Target, a phosducin domain-containing protein from land plants (possibly one domain of it): MREATRVVRFGSVVPISGSDFVREVSQAPADVWVVVLLYKDGIQECGILLGCLEELARRYPATKFVKIISTDCIPNYPDRNLPTVLVYNNSAVKATYLGLHQFGLRKCTPEAVALALCQSDPVLT
Template at the start, a nanobody of 113 residues: QVQLQESGGGLVQPGGSLRLSCAASGTLVSGRVLGWYRQAPGKERELVASILTPRAINYAESVEGRFTISRDNVKNTLYLQMNSLKPEDTAMYYCRDILLDSWGQGTQVTVSS

Structure prediction before any mutation:
């Protein structure tokens, strides 16, 4: 008889829709940290942050990374707040980051993003 | 378990004001993406206002300038201040944790002369 009880592994930033959010983010296991990128195509800063998050997703496959078009997540969400990152755990938003500048004023790097994400919580383990 | 309970609805004359409250239990409102929706008889629920952070608040065009969403982390409560009320604002008003898709039971607002 086979029994599979293992740490859920991820490894990339997975695109989701609004209809997927509850299943993919809200109902994630309590020991899984979820990093949610709210974005829109055509916004350069969203692409820069996404590149950093793709690298972090590879490095930290125990952390779940998803992206969602901002207005699919929050109706009428203003573009000036993009990119927005929500850190989710145990069915609650634990942190909110508005704008690329929250990850570094001069250069957004995977290391700067990781530092910001982990400042208060063990998001990347 | 998150539970949301609305209050503050009632009958009010056109031009009047009401403040709706949404009390949360089982969790804190701090750090949540919350919103107010309304549903008039025979119509679909529509978003009235949402708040991600104090700097990220959105309103439906029909209520902008008249309604104000806010949250009080000390009282663990979401508010909707409704000013300059019109008969077309008559509806059942619901509080929602948008990302969890959790809804309150609703509170009735009736604007009638």
């Amino acid at each position: 008889m086979r029994e599979a009880t293992r740490v859920v592994r991820f490894g990339s930033v997975v695109p989701i829709s609004g209809s997927d959010f509850v299943r993919e983010v809200s109902q994630a296991p309590a020991d899984v940290w979820v990093v949610v990128l709210l974005y829109k195509d055509g916004i350069q800063e969203c692409g820069i942050l996404l590149g950093c998050l793709e690298e972090l997703a590879r490095r930290y496959p125990a952390t779940k990374f998803v992206k969602i078009i901002s207005t699919d997540c929050i109706p009428n969400y203003p573009d000036r707040n993009l990119p927005t990152v929500l850190v989710y755990n145990n069915s609650a938003v634990k942190a909110t980051y508005l704008g690329l500048h929250q990850f570094g004023l001069r250069k957004c790097t995977p290391e700067a993003v990781a530092l910001a994400l982990c400042q208060s919580d063990p998001v990347l383990t | 378990q998150v539970q949301l309970q609305e209050s503050g609805g009632g009958l009010v004359q056109p031009g009047g004001s009401l403040r709706l409250s949404c009390a949360a239990s089982g969790t804190l409102v701090s750090g949540r993406v919350l919103g107010w929706y309304r549903q008039a008889p025979g119509k679909e629920r529509e978003l009235v206002a949402s708040i991600l952070t104090p700097r990220a608040i959105n309103y439906a065009e029909s209520v902008e300038g008249r309604f104000t969403i806010s949250r009080d982390n000390v009282k663990n409560t979401l508010y909707l201040q409704m000013n300059s009320l019109k008969p077309e604002d008559t509806a059942m008003y619901y509080c929602r944790d948008i990302l969890l898709d959790s809804w309150g039971q609703g509170t009735q607002v009736t604007v009638s002369s």

The site on the target is mostly greasy. Phe21, Val22, Ser26 and Cys73 lie in helices; Leu86, Tyr88, Ala92, Val93, Thr96 and Leu98 lie in strands; and Ile74, Pro75, Asn76, Tyr77, Pro78 and Ser91 lie in loops. The starting nanobody meets it with Val33 in CDR1, framework Leu47, Leu52, Thr53 and Asn58 in CDR2, and Leu99 in CDR3. Numbers simply count along each chain. Structures and outcomes alike are computed, not measured: the effect of each swap is inferred from how a structure prediction model rates the interface. The template is always the best design so far.

Would Leu52 to Met disrupt binding to the target? In the template, CDR2 Leu52 lies against the target's Ile74, Tyr77, Leu86 and Thr96.
Result: No, predicted binding looks undisturbed, and the template stays. Met52 trades Tyr77 and Thr96 for Phe21 and Cys73 while keeping Ile74 and Leu86. Both side chains are greasy and similar in size, which probably explains the tie.

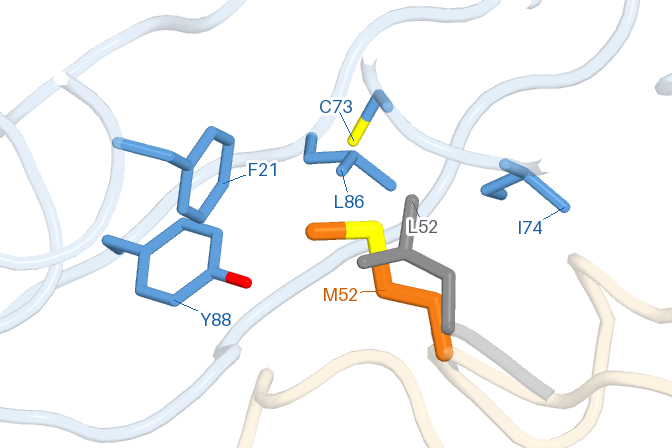
Binder Leu52 (gray) and its replacement Met (orange) beside target Phe21, Cys73, Ile74, Leu86 and Tyr88 (blue). These views use one predicted model apiece and draw its polar contacts as dashes; the text goes by what most predictions agree on, which may be fewer bonds.

Indicate whether Leu52 to Ala raises, lowers, or preserves binding to the target. The same four target contacts are at stake.
Result: Lowers it, by the model's estimate; the template stays. The mutant has no reliably placed contact at residue 52. Ala is greasy but short, so it likely leaves too little surface to cover this patch.

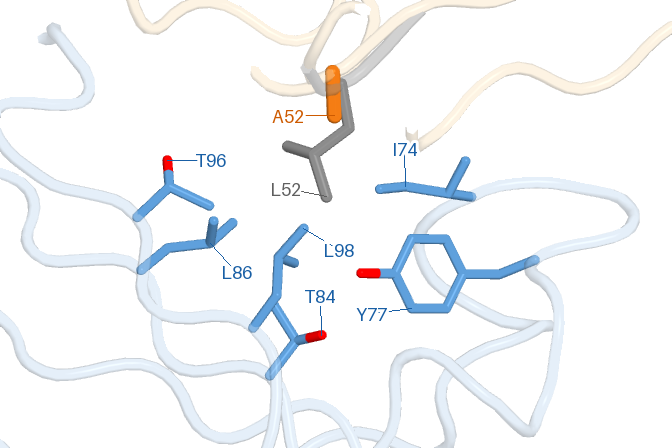
Leu52 to Ala, laid onto the earlier pose, near target Ile74, Tyr77, Leu86 and Thr96.

Say whether Gly31 to Val, Asn58 to Arg and Ile98 to Leu together raise binding. In the template, Gly31 lightly touches the target's Val93, Asn58 rests on Asn76, and Ile98 grazes Cys73.
Result: They don't; they lower it in the prediction, and the template stays. None of the three new residues is placed with confidence. Arg58 adds bulk and charge where a smaller polar residue sat, but the trial can't say which swap does the harm.

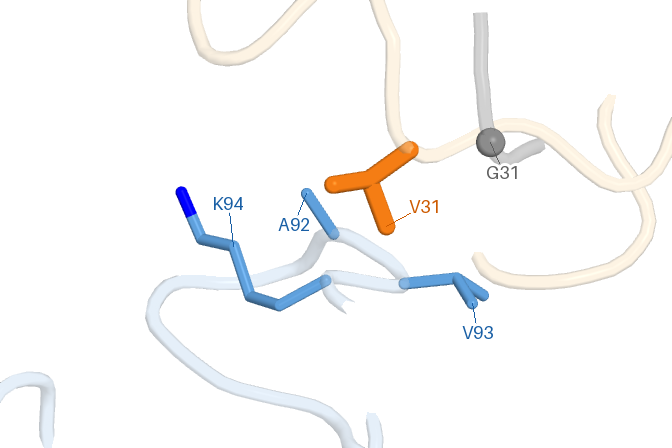
Gly31 to Val, laid onto the earlier pose, near target Ala92, Val93 and Lys94.

Does the Leu52 to Lys variant hold on to the target more tightly? Leu52 again starts against Ile74, Tyr77, Leu86 and Thr96.
Result: Seemingly not; its predicted grip loosens, and the template stays. The model finds no dependable position for Lys52. Lys is long enough to reach, so the likelier problem is its charge, which is costly to bury among greasy neighbors.

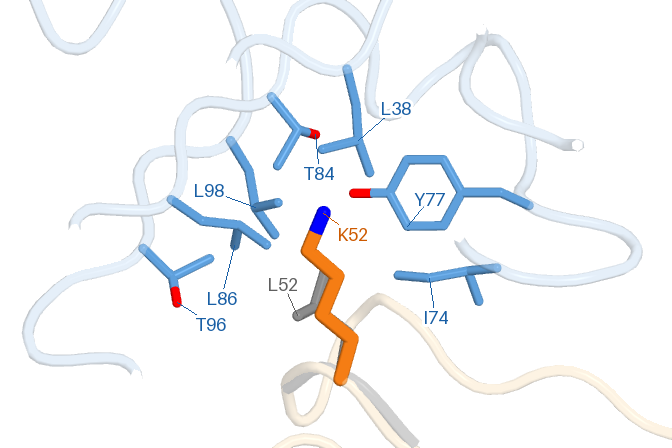
Leu52 to Lys, laid onto the earlier pose, near target Ile74, Tyr77, Leu86 and Thr96.

Would Leu52 to Ile, Arg55 to Thr and Leu100 to Lys, made together, disrupt binding to the target? Besides Leu52's four contacts, the template has Arg55 lightly touching Asn81, Leu98 and Gln102, and Leu100 lightly touching Val22, Ser26, Tyr88 and Ser91.
Result: Yes, binding is disrupted in the prediction, and the template stays. No new contact is modelled reliably at any of the three positions. With three swaps at once, the blame can't be assigned.

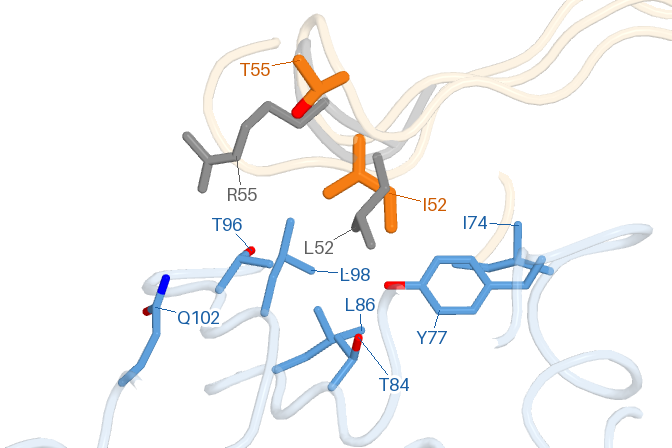
Leu52 to Ile and Arg55 to Thr, laid onto the earlier pose, near target Ile74, Tyr77, Leu86, Thr96, Leu98 and Gln102.

Indicate whether Gly31 to Thr, Leu52 to Arg and Asn58 to Ser together raise, lower, or preserve binding to the target. Gly31 brushes Val93, Leu52 covers its greasy patch, and Asn58 sits on Asn76.
Result: Lower it, the model expects; the template stays. All three replacements lack a trustworthy placement. Arg52 would bring charge to a greasy patch, a plausible contributor, though the other two swaps may matter as well.

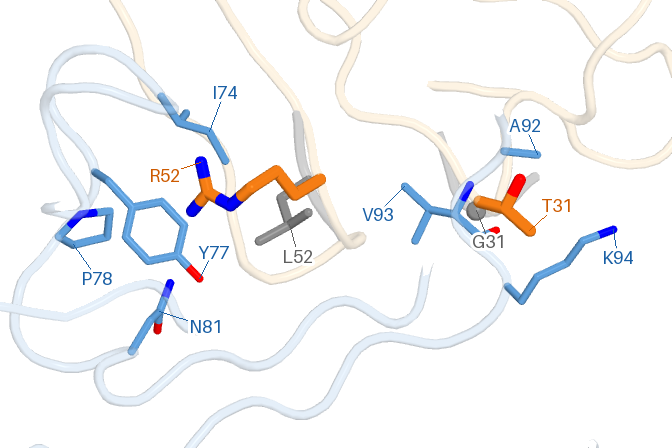
Leu52 to Arg and Gly31 to Thr, laid onto the earlier pose, near target Ile74, Tyr77, Ala92 and Val93.

Say whether Leu52 to Trp, Asn58 to Ile and Leu99 to Tyr together raise binding. Leu52 and Asn58 have the contacts already described; Leu99, in CDR3, lies against Phe21 and makes a backbone hydrogen bond to Ser26.
Result: They don't; predicted binding drops, and the template stays. Contacts at all three positions become uncertain. Trp and Tyr are both bulkier than Leu and may not fit, but the swaps aren't separated.

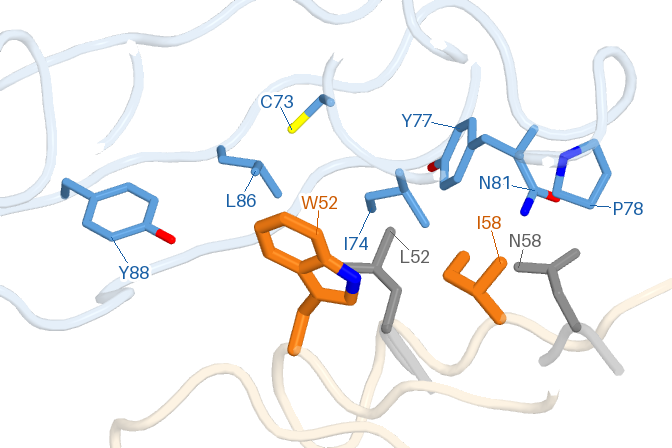
Leu52 to Trp and Asn58 to Ile near target Cys73, Ile74, Tyr77, Pro78 and Leu86.

Does the Ala56 to Pro variant hold on to the target more tightly? CDR2 Ala56 makes only light contact with Tyr77, Asn81 and Leu98.
Result: Seemingly not; its modelled grip loosens, and the template stays. Pro56 has no well-defined contact. Pro restricts the backbone, so the swap may disturb the loop itself more than any one contact.

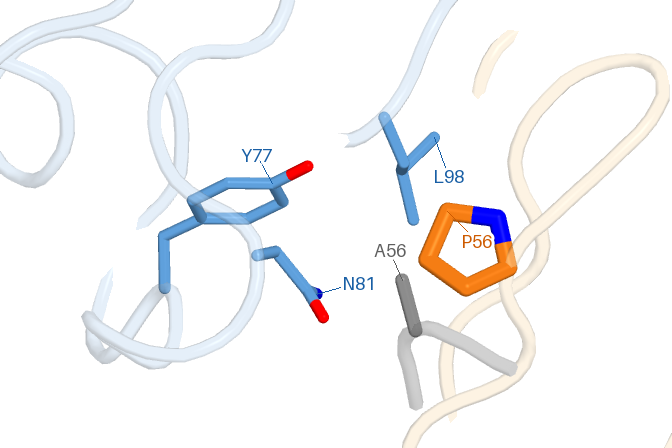
Ala56 to Pro near target Tyr77, Asn81 and Leu98.

Would Arg55 to Thr, on its own, disrupt binding to the target? Arg55 lightly touches Asn81, Leu98 and Gln102.
Result: No, predicted binding looks undisturbed, and the template stays. Thr55 keeps only a light touch on Leu98. The lost contacts were slight to begin with, so this position probably carries little of the interface.

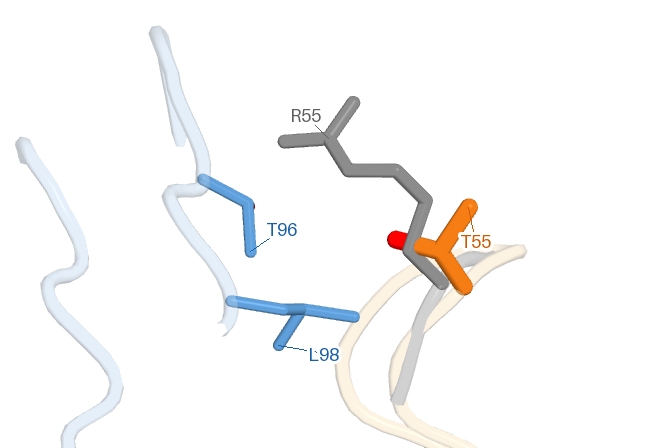
Arg55 to Thr near target Thr96 and Leu98.

Indicate whether Thr53 to Asn raises, lowers, or preserves binding to the target. CDR2 Thr53 packs against the target's Thr96.
Result: Raises it, according to the prediction, and the mutant becomes the template. Yet Asn53 touches Thr96 only lightly, less than Thr did. The contacts don't explain the gain.

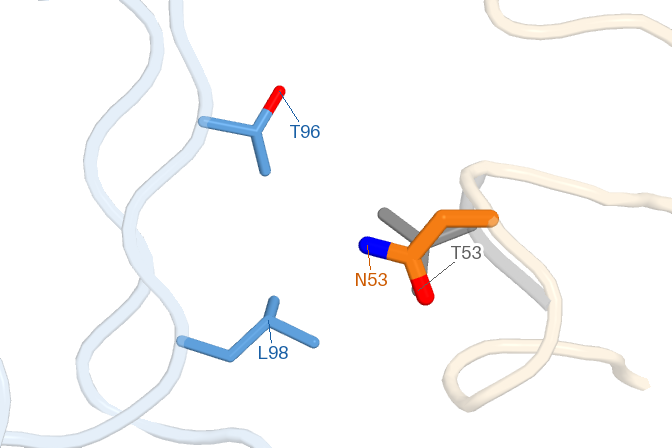
Thr53 to Asn near target Thr96 and Leu98.

Say whether Gly31 to Arg, Arg32 to Ala and Leu52 to Ile together raise binding. In the current template Gly31 grazes Val93, the Arg32 side chain hydrogen-bonds to the backbone of Ser91, and Leu52 packs on Leu86 and Thr96.
Result: They do, and by a large predicted margin; all three carry forward into the template. Arg31 now lies against Ala92 and shares a backbone-to-backbone hydrogen bond with Val93. Ala32 gives up the bond to Ser91, while Ile52 covers Ile74 and Tyr77 as well as Leu86 and Thr96. The added contacts plausibly outweigh the lost one, but this trial doesn't divide the credit.

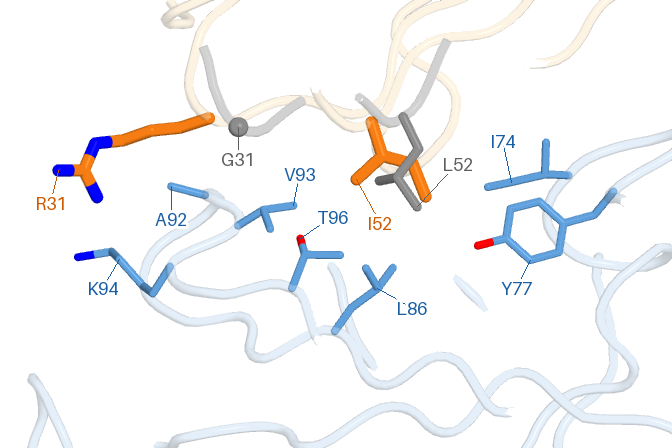
Leu52 to Ile and Gly31 to Arg near target Ile74, Tyr77, Leu86, Ala92, Val93 and Thr96.

Does the Leu99 to Val variant hold on to the target more tightly? Leu99 now packs on both Phe21 and Tyr88 and keeps its backbone hydrogen bond to Ser26.
Result: Seemingly not; its predicted grip loosens greatly, and the template stays. Val99 has no clear contact in the model. Val is greasy but shorter, so it may fail to fill the space beside the two aromatic rings.

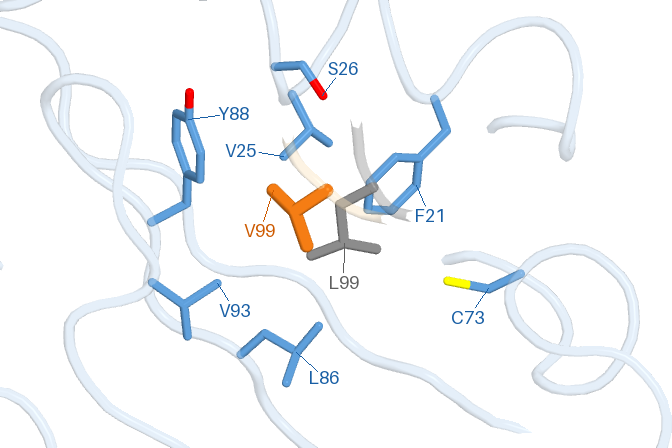
Leu99 to Val near target Phe21, Ser26, Cys73 and Tyr88.

Would Ile98 to His disrupt binding to the target? CDR3 Ile98 packs on the target's Ile74.
Result: Yes, binding is badly disrupted in the prediction, and the template stays. His98 makes only passing contact with Cys73, Ile74 and Pro75. A polar ring is probably a poor match for these mostly greasy neighbors.

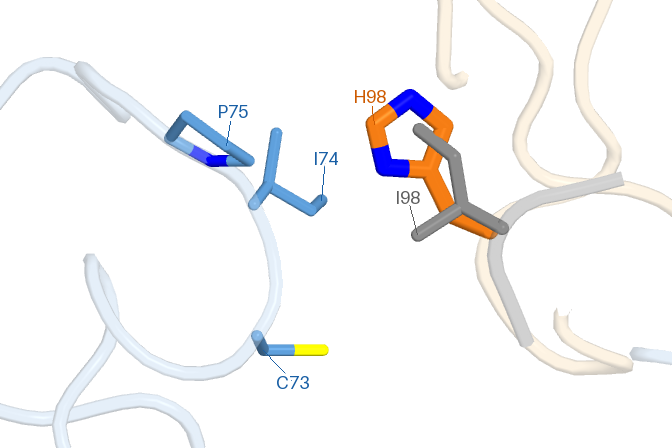
Ile98 to His near target Cys73, Ile74 and Pro75.

Indicate whether Asn53 to Arg, Ile98 to Val and Asp101 to Phe together raise, lower, or preserve binding to the target. Asn53 lightly touches Thr96, Ile98 packs on Ile74, and Asp101 brushes Val22.
Result: Lower it, and sharply, in the model; the template stays. None of the new side chains settles into a dependable contact. The swaps change charge and size at three places, and nothing here shows which matters most.

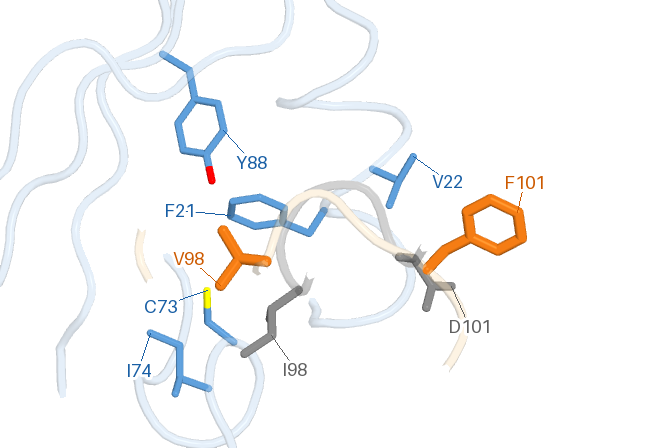
Ile98 to Val and Asp101 to Phe near target Phe21, Val22, Cys73, Ile74 and Tyr88.

Say whether Ile52 to Leu raises binding. This returns one residue to its original identity; Ile52 covers Ile74, Tyr77, Leu86 and Thr96.
Result: It doesn't; it lowers predicted binding by a wide margin, and the template stays. Leu52 keeps three contacts but loses Ile74. Leu and Ile are equally large and greasy, so their different branching is the likely reason. In this template, then, Ile52 matters in its own right.

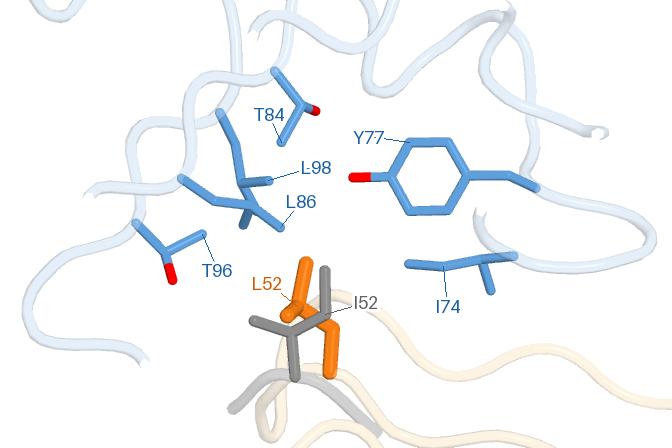
Ile52 to Leu near target Ile74, Tyr77, Leu86 and Thr96.

Does the Ser50 to Ile variant hold on to the target more tightly? Ser50, at the start of CDR2, only grazes Ile74.
Result: Seemingly not; its modelled grip loosens greatly, and the template stays. Ile50 has no confidently placed contact. It is greasy like its neighbor Ile74, so the trouble is more likely its bulk where a small residue sat.

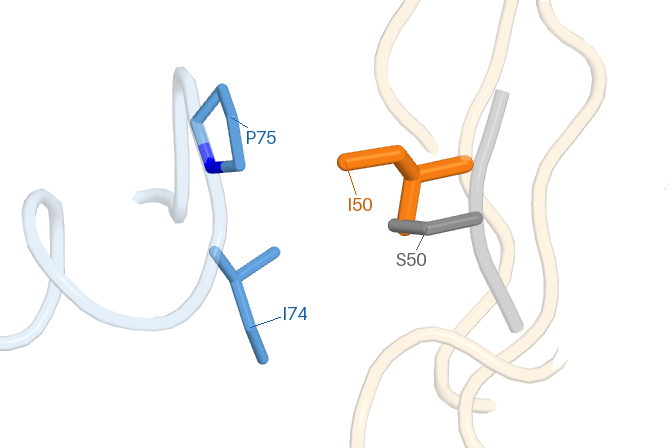
Ser50 to Ile near target Ile74 and Pro75.

Would Leu99 to Ile disrupt binding to the target? Leu99 still packs on Phe21 and Tyr88, with its backbone hydrogen bond to Ser26.
Result: Yes, binding is severely disrupted in the prediction, and the template stays. Ile99 has no reliable contact. Ile matches Leu in size and greasiness, so shape seems to count here. Like Val, it branches next to the backbone.

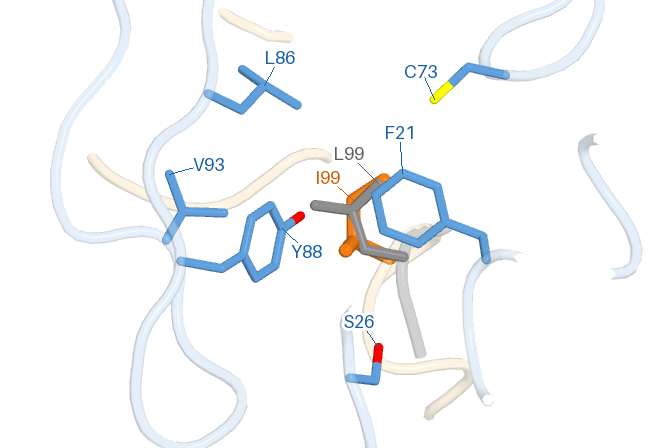
Leu99 to Ile near target Phe21, Ser26, Cys73 and Tyr88.

Indicate whether Leu100 to Arg raises, lowers, or preserves binding to the target. CDR3 Leu100 makes light contact with Val22, Ser26 and Tyr88.
Result: Raises it, the model predicts, and the mutant becomes the template. Arg100 keeps those light touches and adds one on Ser91. That is a small change, and the contacts only partly account for the gain.

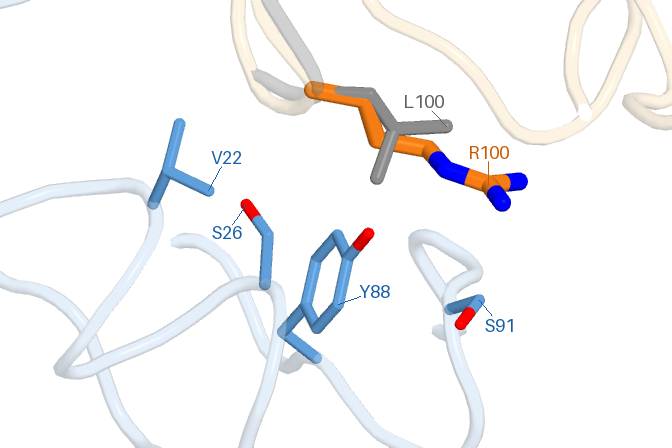
Leu100 to Arg near target Val22, Ser26, Tyr88 and Ser91.

Say whether Ile52 to Glu raises binding. Ile52 still spans Ile74, Tyr77, Leu86 and Thr96.
Result: It doesn't; it lowers predicted binding greatly, and the template stays. Glu52 finds no dependable place. As with Lys earlier, a charged group probably sits badly on this greasy patch.

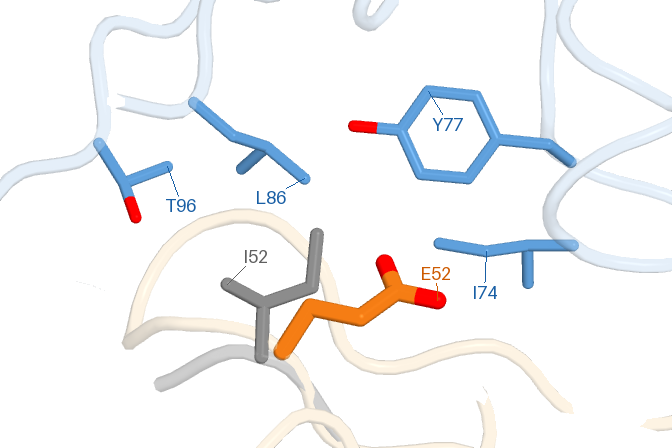
Ile52 to Glu, laid onto the earlier pose, near target Ile74, Tyr77, Leu86 and Thr96.

The best design overall carries Arg31, Ala32, Ile52, Asn53 and Arg100, and is predicted to bind far better than the start: QVQLQESGGGLVQPGGSLRLSCAASGTLVSRAVLGWYRQAPGKERELVASIINPRAINYAESVEGRFTISRDNVKNTLYLQMNSLKPEDTAMYYCRDILRDSWGQGTQVTVSS

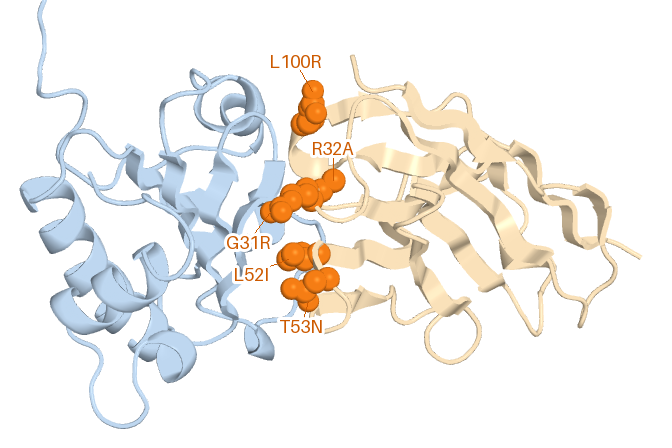
The whole final complex, with the target in pale blue, the binder in pale orange and the side chains that differ from the start as orange spheres.

What does this target want from a binder? The predictions favor a greasy center with polar contacts around it. Position 52 is the clearest case. It needs a mid-sized greasy side chain over Ile74, Tyr77, Leu86 and Thr96: Leu and Met do equally well at the start, but Ile is strongly favored over Leu in the improved template. Ala, Lys and Glu each fail there alone. Position 99 wants Leu against Phe21 and Tyr88, since Val and Ile both fail. Position 98 favors Ile over His; Leu and Val appear there only in losing groups, so they remain unsettled.

Around that center, Val33 on Ile74 and Leu47 on Pro75 stay in place throughout, untested. Asn58 ends up with its side chain hydrogen-bonded to the backbone of Asn76, and replacing it fails only in company with other swaps. Arg31 adds contacts at Ala92 and Val93, but its share of the joint gain is unknown. Asn53 and Arg100 help for reasons the contacts leave largely open, and position 55 tolerates Thr.

The predictions advise against charge at 52, bulk at 50, Pro at 56, and side chains at 99 that branch next to the backbone. Whether any of these designs really binds is still unknown.